Mutating an antibody against a Pseudoclavibacter cation transporter

An aspartate at the end of a β-strand was the most distinctive residue of this site, a negative charge beside a largely hydrophobic surface. The target was a cation transporter from an unclassified Pseudoclavibacter, possibly just one domain of it, and the binder was an antibody Fv. All structures and binding effects here came from calculation, not experiment.

Target sequence: MPMTSANTAPSRLRLILHVPDGLPEAAEVQRLRSAVDSLPGVSAAQVRTGHMQLDGTPVVTVDYSSVGPATPVDSLTGILAAIRSILDDRVESISVDQDPAK

Starting antibody: VH: EVQLVESGGGLVQPGGSLRLSCAASGFTLILYNMHWVRQAPGKGLEWVAKILPFLGKTYYADSVKGRFTISADTSKNTAYLQMNSLRAEDTAVYYCSREIVIDFVPALAYWGQGTLVTVSS VL: DIQMTQSPSSLSASVGDRVTITCRASQDISNYLAWYQQKPGKAPKLLIYSASRLQSGVPSRFSGSRSGTDFTLTISSLQPEDFATYYCQQSSFFSPSTFGQGTKVEIK

Here is the predicted structure of the unmutated complex.
Amino acid sequence: MPMTSANTAPSRLRLILHVPDGLPEAAEVQRLRSAVDSLPGVSAAQVRTGHMQLDGTPVVTVDYSSVGPATPVDSLTGILAAIRSILDDRVESISVDQDPAK
Amino acid sequence: EVQLVESGGGLVQPGGSLRLSCAASGFTLILYNMHWVRQAPGKGLEWVAKILPFLGKTYYADSVKGRFTISADTSKNTAYLQMNSLRAEDTAVYYCSREIVIDFVPALAYWGQGTLVTVSS
Amino acid sequence: DIQMTQSPSSLSASVGDRVTITCRASQDISNYLAWYQQKPGKAPKLLIYSASRLQSGVPSRFSGSRSGTDFTLTISSLQPEDFATYYCQQSSFFSPSTFGQGTKVEIK
């Protein structure tokens, strides 16, 4: 459990999933949202699809908040498992849009 | 705090091999793209390689393709650069760096101190 | 590959001067450009991301701008600690990434 140095407002994390072979179906998006939102310590999950501005690369974003004493980092193993279960090998890269170390 | 510590540099003959390590702390390696960037003495920065540890996906500069292999061991929170068939022009300080992404735009926000590789007869 | 052409290669300036460094991309890279500062013997330090966004902890005298494929780093009033080499980098998800050649800012 990381110790906060100033204050402990719930933090929110965004994962950007690069899916170059095409966007997942709406049902897959909803399944991923539901799986993530059901994880312990997770709330307010949102899953969206879109394209990168410059090159049109398809992406999926997974946004979520932590609840209780958990941080978003504490939930990452479960989040990654959900991503692998539903999107499998379609994810080429994952990037964290917010740095939880800051 | 985020820290990156490179090691494994040294003197090696042409045609030789070295493995560089980048030990990470203060973050979980699996989620972050890790980069190697090198700088020959008195020269500019040259991007070398990138890995996405979650998927094991790797990308290389043309100048090192087929000779260098980037890898990661998420259980040790460490990235590696295996350098084979080394040449004099590979002489450089090698930095590892962790990518950040803000509003879908990546940048290299965290850097190690660098480790010197010298390839000389 | 995307080429990043940086100019000038070096310049001399006095404390208090306004300094401008330019970087040109060989094709459209939108706002996928970062600027770095490097002092001798040190790792690079991120100054500007997304072409114009100031990284946390970087003094407000630094700014970045974009006009098409031309990118500019400006130091509004040069300080003694700003004598360093500056690099632009195409910072998109594209691989490989590329750096400009660098601009050395010297005291004179």
């Amino acid at each position: 459990m990381p110790m906060t140095s100033a204050n402990t407002a719930p933090s929110r994390l965004r994962l950007i999933l690069h899916v170059p072979d095409g966007l997942p179906e709406a049902a897959e998006v909803q399944r991923l949202r539901s799986a993530v939102d059901s994880l312990p310590g997770v709330s307010a999950a949102q899953v969206r699809t879109g394209h990168m501005q410059l090159d049109g690369t398809p992406v999926v974003t997974v946004d979520y908040s932590s609840v209780g004493p958990a941080t978003p980092v504490d939930s990452l193993t479960g989040i990654l498992a959900a991503i692998r279960s539903i999107l499998d090998d379609r994810v080429e890269s994952i990037s964290v849009d917010q740095d939880p170390a800051k | 705090e985020v820290q990156l510590v490179e090691s494994g540099g040294g003197l090696v003959q042409p045609g030789g091999s070295l493995r560089l390590s980048c030990a990470a702390s203060g973050f979980t390696l699996i989620l972050y793209n890790m980069h190697w960037v090198r700088q020959a003495p008195g020269k500019g920065l040259e991007w070398v390689a990138k890995i996405l540890p979650f998927l094991g996906k790797t990308y290389y500069a043309d100048s090192v393709k087929g000779r260098f292999t980037i890898s990661a061991d998420t259980s040790k929170n460490t990235a590696y650069l295996q350098m084979n068939s080394l040449r004099a022009e590979d002489t450089a300080v090698y930095y590892c760096s962790r990518e950040i992404v803000i509003d879908f735009v990546p940048a290299l926000a965290y850097w190690g101190q660098g480790t010197l590789v010298t390839v000389s007869s | 590959d995307i080429q990043m052409t940086q100019s000038p290669s070096s310049l001399s300036a006095s404390v208090g001067d306004r300094v401008t460094i330019t970087c040109r991309a060989s094709q459209d890279i939108s706002n996928y450009l970062a600027w770095y500062q490097q002092k001798p013997g040190k790792a690079p330090k991120l100054l500007i991301y997304s072409a114009s966004r100031l990284q946390s902890g970087v003094p407000s005298r630094f700014s970045g701008s974009r006009s098409g494929t031309d990118f500019t780093l400006t130091i509004s009033s040069l300080q003694p600690e700003d004598f360093a080499t500056y690099y632009c980098q195409q910072s998109s998800f594209f691989s490989p990434s590329t750096f400009g050649q660098g601009t050395k800012v010297e005291i004179k």

Residues are numbered sequentially along each chain, without an antibody numbering scheme. Initially the heavy chain lay along the target strand from Glu92 to that aspartate, Asp97, and against helical Leu76 and Leu80. The light chain covered target Met52 and Leu54. Each design was compared with the parent sequence, the best one up to that point.

Mutating light Asp28 to Glu was predicted to be neutral. Both acids only grazed target Leu54, so the extra methylene added little, and the parent sequence stayed.

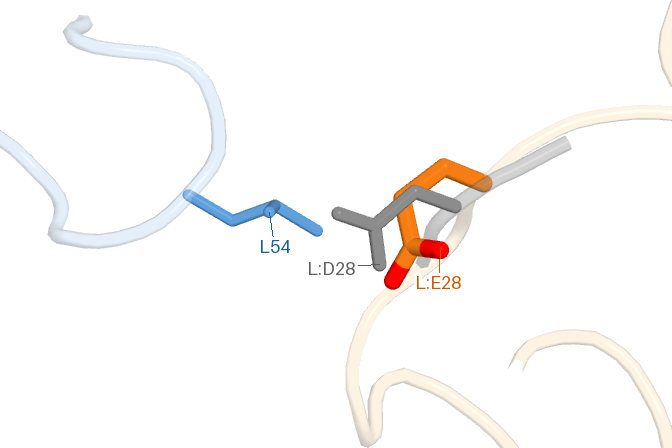
Light Asp28 to Glu beside target Leu54, with the old side chain gray, the new one orange and target residues blue. Dashes in these pictures mark polar contacts in a single prediction; the description keeps to bonds found in a majority of the models.

Heavy Leu55 to Asp with heavy Val101 to Ser was computed to be favorable. Leu55 in CDR-H2 had rested against target Val91, Glu92 and Ser93, whereas Asp55 hydrogen-bonded to the Ile94 backbone. In CDR-H3, Val101 had touched target Ser95 and Asp97; Ser101 hydrogen-bonded to Asp97 and paired backbones with Gln98. The pose shifted, and heavy Asn33 gained a hydrogen bond to target Ser95. Polar partners plausibly suited this strand, though the design could not apportion credit. Both mutations were carried forward.

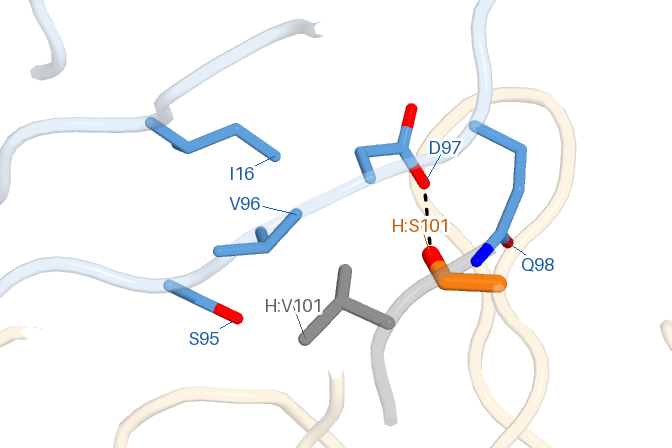
Heavy Val101 to Ser with target Ile16 and Ser95 through Gln98.

Heavy Leu52 to Phe, in CDR-H2, was predicted to leave binding essentially unchanged. The leucine had skimmed target Ser93 and Ile94, while the ring covered Ile94, Ser95 and Val96. Heavy Phe54 lost contact with target Leu15, perhaps offsetting the gain. Leu52 was retained.

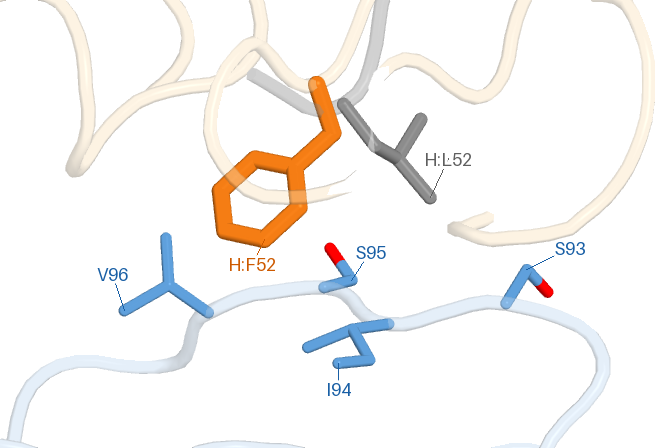
Heavy Leu52 to Phe with target Ser93 through Val96.

The calculation favored heavy Thr28 to Tyr, in CDR-H1. Threonine had reached only target Val73, but tyrosine also lay against Asn7, Thr8 and Ala9, and the heavy Gly26 backbone gained hydrogen bonds to Asn7 and Thr8. The broad ring apparently brought the target's N-terminal loop into the interface. Tyr28 joined the parent sequence.

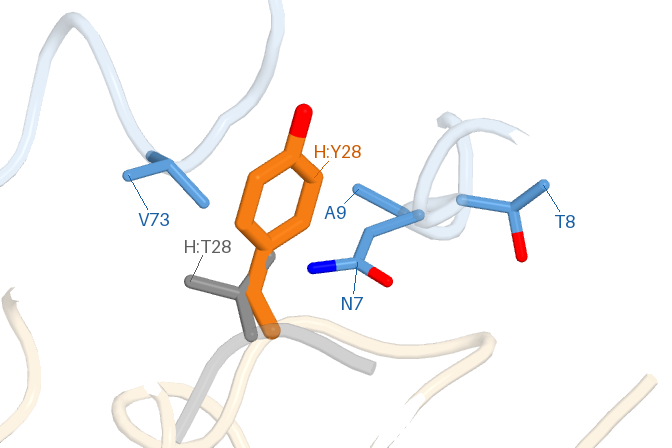
Heavy Thr28 to Tyr with target Asn7, Thr8, Ala9 and Val73.

Light Asp28 to Ser together with light Asn31 to Tyr was predicted to be strongly deleterious. The original CDR-L1 residues had only brushed target Leu54 and Gln53, respectively, yet the variant could not be placed reliably. Such marginal contacts did not explain the loss.

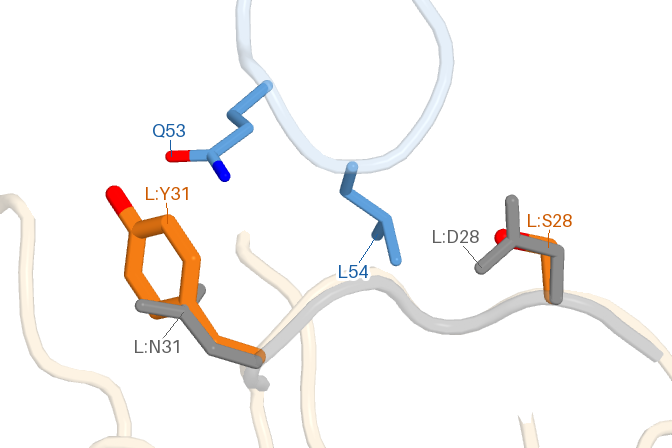
Light Asp28 to Ser and Asn31 to Tyr, overlaid on the earlier pose, with target Gln53 and Leu54.

Combining heavy Phe27 to Tyr and heavy Leu31 to Asn was computed to be highly unfavorable. No dependable binding mode emerged. Phe27 had lightly touched target Asn7 and Thr8, while Leu31 had nestled among Ala9, Leu13 and Val73. An amide would suit that hydrophobic patch poorly, although neither mutation was tested alone.

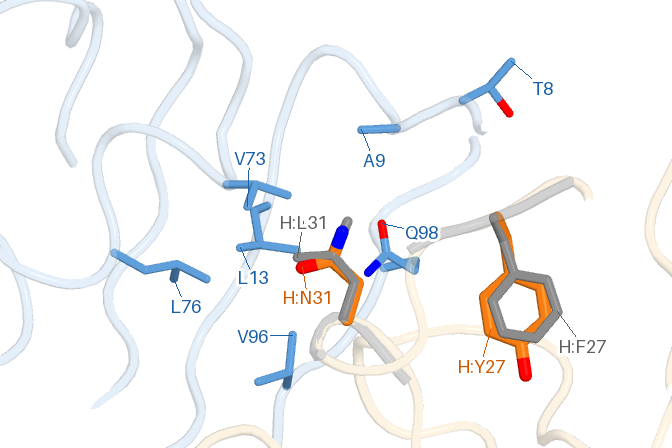
Heavy Phe27 to Tyr and Leu31 to Asn, overlaid on the earlier pose, near target Thr8, Ala9, Leu13 and Val73.

Heavy Tyr28 to Ser with heavy Leu52 to Pro was predicted to impair binding severely. The complex became too uncertain to read. Serine removed the ring spanning the target's N-terminal loop and Val73, while proline, replacing a leucine against target Ser95, may have distorted CDR-H2. Either could have been responsible.

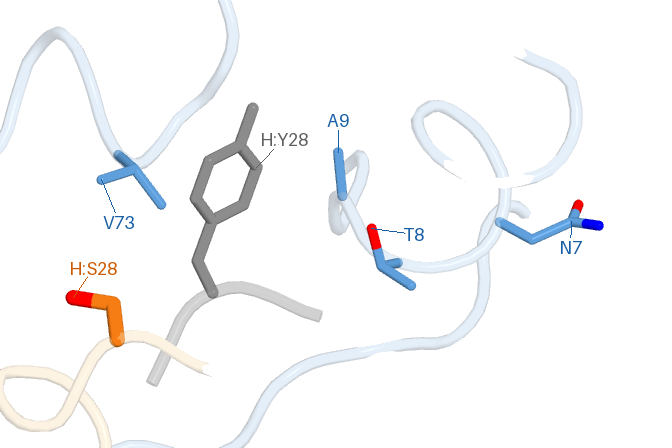
Heavy Tyr28 to Ser with target Asn7, Thr8, Ala9 and Val73.

For light Ser30 to Ala, the computed effect was neutral. A hydrogen bond to target Gln53 gave way to simple packing against the same residue, suggesting that the CDR-L1 hydroxyl was dispensable. The parent sequence kept serine.

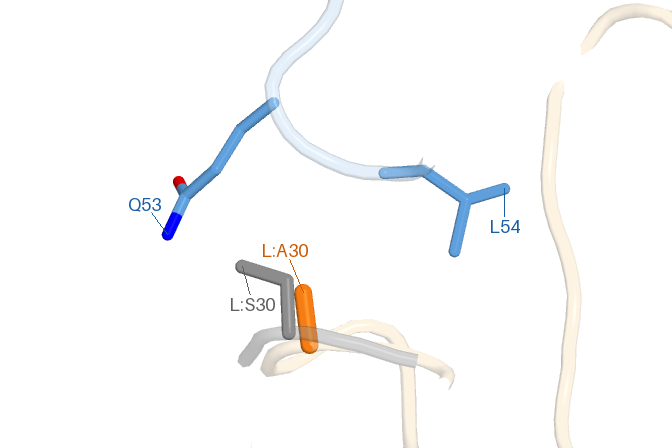
Light Ser30 to Ala with target Gln53 and Leu54.

Heavy Leu52 to Ile was disfavored by the calculation. Both isomers contacted target Ser95, so the contacts offered no explanation; β-branching may have fitted the antibody loop less well.

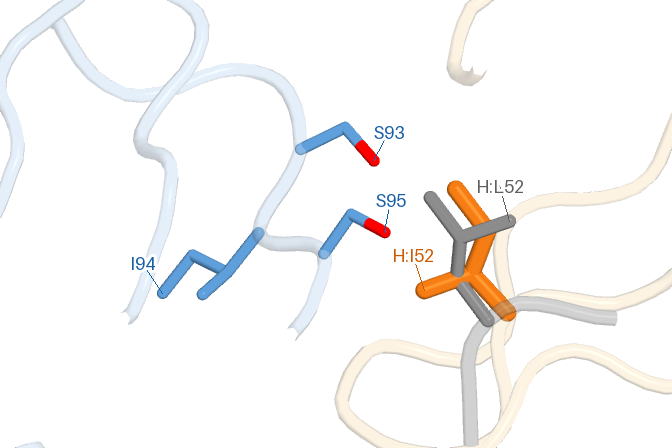
Heavy Leu52 to Ile with target Ser93, Ile94 and Ser95.

Light Ser92 to Gly, in CDR-L3, made no appreciable difference to predicted binding. Either residue sat at the fringe of target Leu54, and the mutation was not adopted.

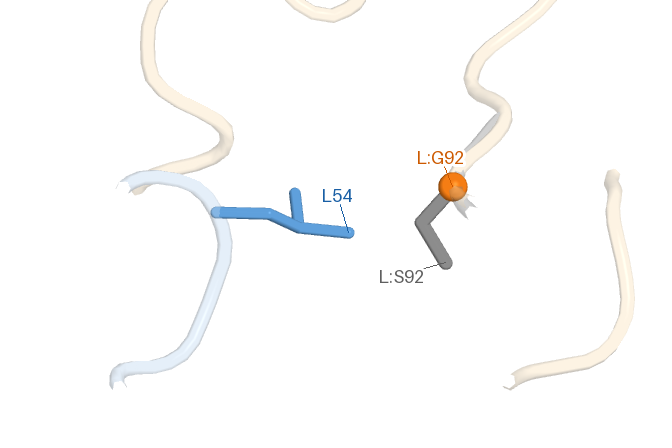
Light Ser92 to Gly beside target Leu54.

Pairing heavy Ser101 to Tyr with light Tyr32 to Thr was predicted to be markedly deleterious. Tyr101 lay against target Val96 and Asp97 but lacked serine's hydrogen bond to the latter. Light Thr32 still met target Leu54, with a smaller side chain. Heavy Gly26 also lost its backbone pairing with target Thr8. The missing Asp97 bond was a plausible cause, but the two mutations were confounded.

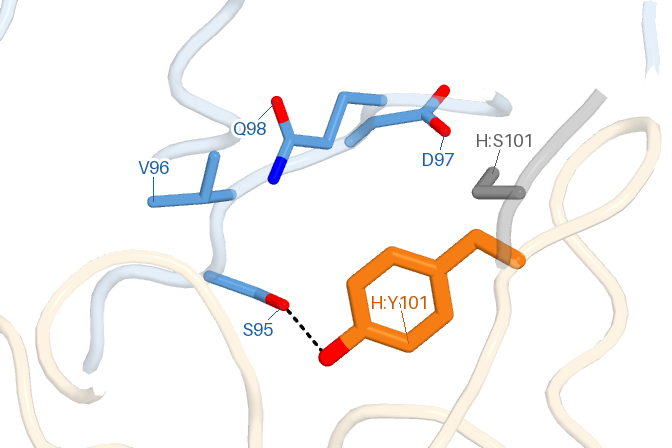
Heavy Ser101 to Tyr with target Ser95 through Gln98.

The calculation strongly disfavored heavy Lys57 to Asp with light Tyr32 to Asp. It yielded no trustworthy complex. Lys57 had formed a salt bridge with target Glu92, and Tyr32 had leaned on Leu54. Placing one carboxylate near an acid and another near a leucine could have hurt at either spot.

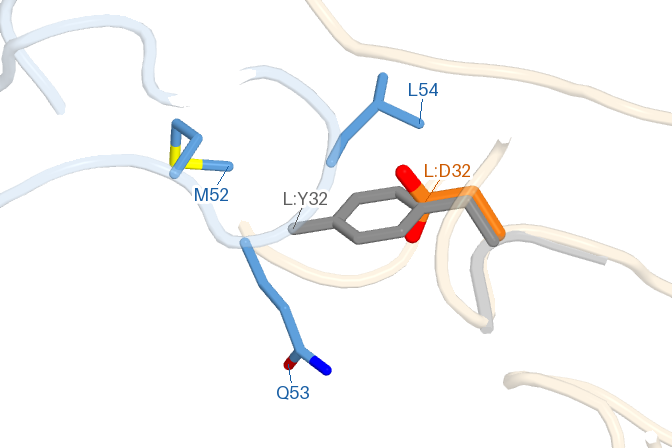
Light Tyr32 to Asp, overlaid on the earlier pose, with target Met52, Gln53 and Leu54.

Heavy Leu52 to Phe, now tried with heavy Tyr28 present, was predicted to be beneficial. The ring extended leucine's contact with target Ser95 to Ile94 and Val96, although heavy Lys57 lost its salt bridge to Glu92. This time heavy Phe54 kept its contact with target Leu15, which may explain the difference from the earlier attempt. Phe52 was carried forward.

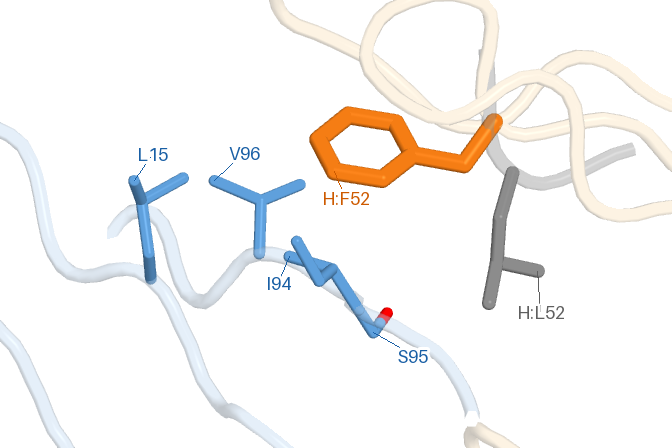
Heavy Leu52 to Phe with target Leu15, Ile94, Ser95 and Val96.

Light Ser92 to Gly, repeated on this parent sequence, was computed to be very unfavorable. The antibody no longer took up a well-defined position. Serine's faint contact with target Leu54 could not account for that; glycine may have loosened CDR-L3 in a way the earlier background tolerated.

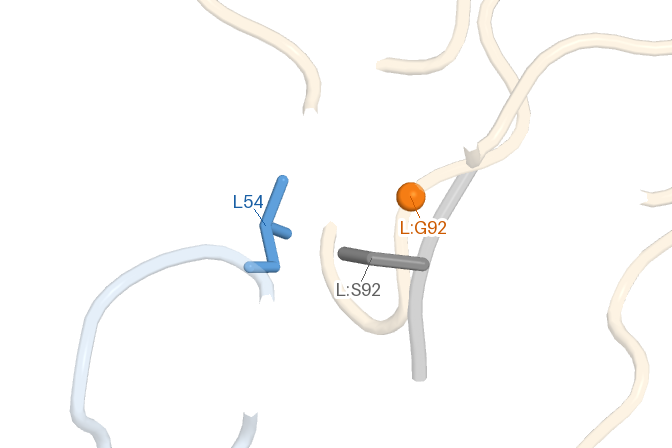
Light Ser92 to Gly, overlaid on the earlier pose, beside target Leu54.

Reverting heavy Ser101 to Val was predicted to impair binding greatly. Valine still touched target Asp97 and paired backbones with Gln98, but lost the hydrogen bond to Asp97 and the backbone pairing with Asp99. Light Phe94 also came away from target Ile16, Ile94 and Ser95. This single mutation isolated the value of serine, probably as a small donor to the carboxylate.

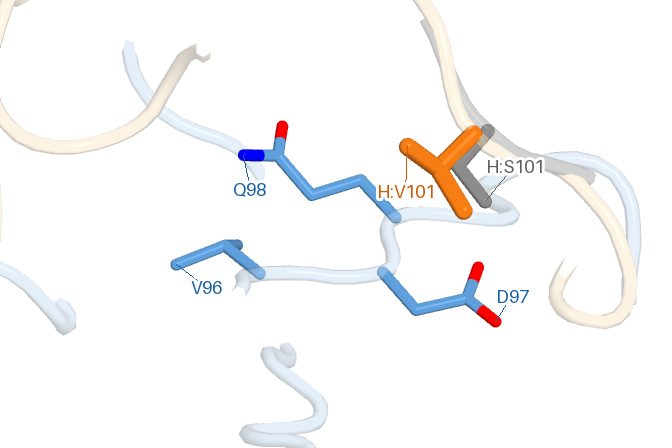
Heavy Ser101 to Val with target Val96, Asp97 and Gln98.

Heavy Pro53 to Thr was strongly disfavored by the calculation. Neither residue made a persistent target contact, yet heavy Gly26 and Phe27 lost backbone hydrogen bonds to target Thr8 and Asn7. Proline presumably shaped CDR-H2, and thereby the seating of the neighboring loop.

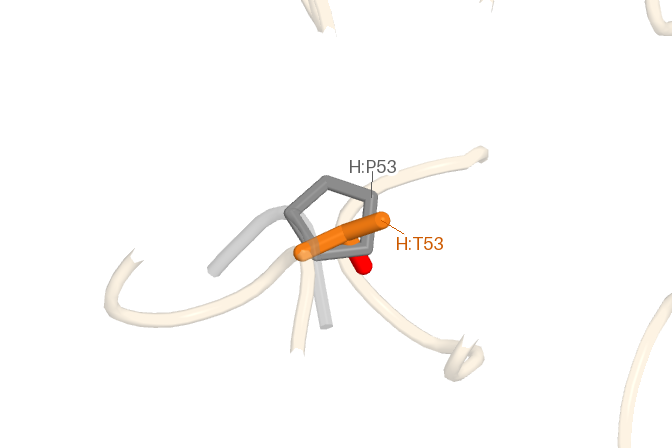
Heavy Pro53 to Thr, with no target residue close enough to be drawn.

With heavy Tyr59 to Asn, the predicted effect was strongly deleterious. The CDR-H2 tyrosine had only grazed target Ser93, and asparagine made no lasting contact. Heavy Asn33 lost its hydrogen bond to target Ser95, and heavy Asp55 and Ser101 lost packing against the strand, suggesting that the ring had been a buttress.

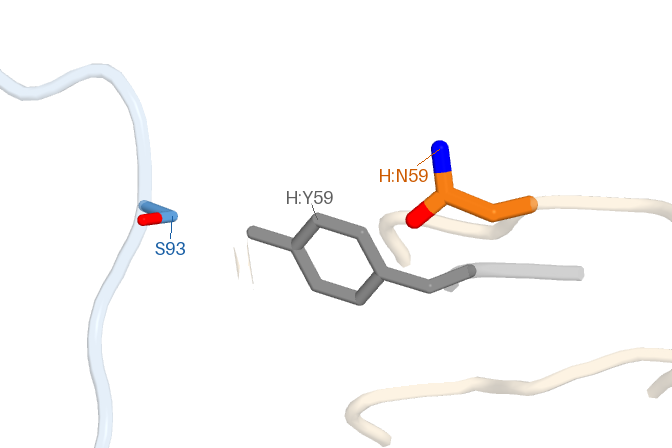
Heavy Tyr59 to Asn beside target Ser93.

Heavy Phe52 to Lys was computed to be unfavorable. Lysine hydrogen-bonded to target Ser93 and Ser95 but gave up the ring's contacts with Ile94 and Val96, and heavy Asn33 lost its bond to Ser95. The new polar contacts apparently did not repay those losses.

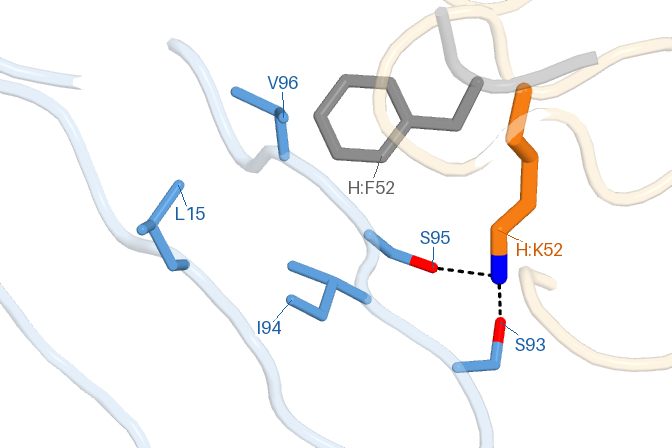
Heavy Phe52 to Lys with target Leu15 and Ser93 through Val96.

The best design overall carried four heavy-chain mutations, Thr28 to Tyr, Leu52 to Phe, Leu55 to Asp and Val101 to Ser, with the light chain unchanged. It was predicted to bind far better than the starting antibody, with moderate confidence in the modelled interface.

Final antibody: VH: EVQLVESGGGLVQPGGSLRLSCAASGFYLILYNMHWVRQAPGKGLEWVAKIFPFDGKTYYADSVKGRFTISADTSKNTAYLQMNSLRAEDTAVYYCSREISIDFVPALAYWGQGTLVTVSS VL: DIQMTQSPSSLSASVGDRVTITCRASQDISNYLAWYQQKPGKAPKLLIYSASRLQSGVPSRFSGSRSGTDFTLTISSLQPEDFATYYCQQSSFFSPSTFGQGTKVEIK

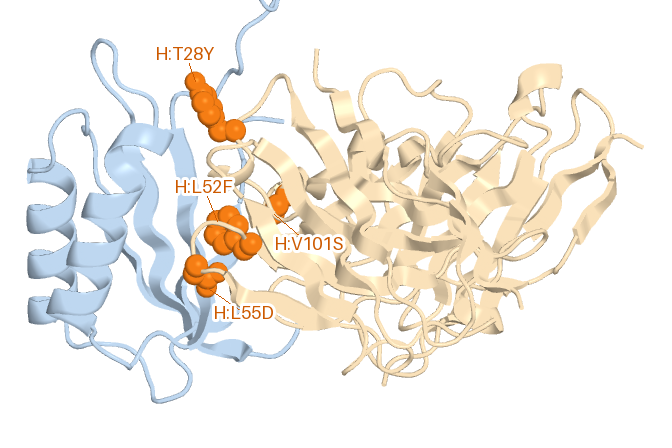
The final complex, with the target pale blue, the antibody pale orange and side chains differing from the start as orange spheres.

The predictions favored a binder that read the target's Ser93 to Asp97 strand with mixed chemistry: a small hydroxyl at heavy 101 for Asp97, an aromatic ring at heavy 52 across Ile94 to Val96, and hydrogen bonds from heavy Asn33 to Ser95 and heavy Asp55 to the Ile94 backbone, though Asp55 was never tested alone. They also favored tyrosine at heavy 28, between the target's N-terminal loop and Val73. Hydrophobic side chains carried much of the rest, with heavy Ile30, Leu31 and Phe54 along the target helix, and heavy Phe104 and light Phe93 and Phe94 around target Ile16.

The calculations argued against valine at heavy 101 and isoleucine or lysine at heavy 52, and, less directly, against polar replacements for heavy Leu31 or light Tyr32. They also favored leaving heavy Pro53, heavy Tyr59 and light Ser92 alone, however little those residues touched the target.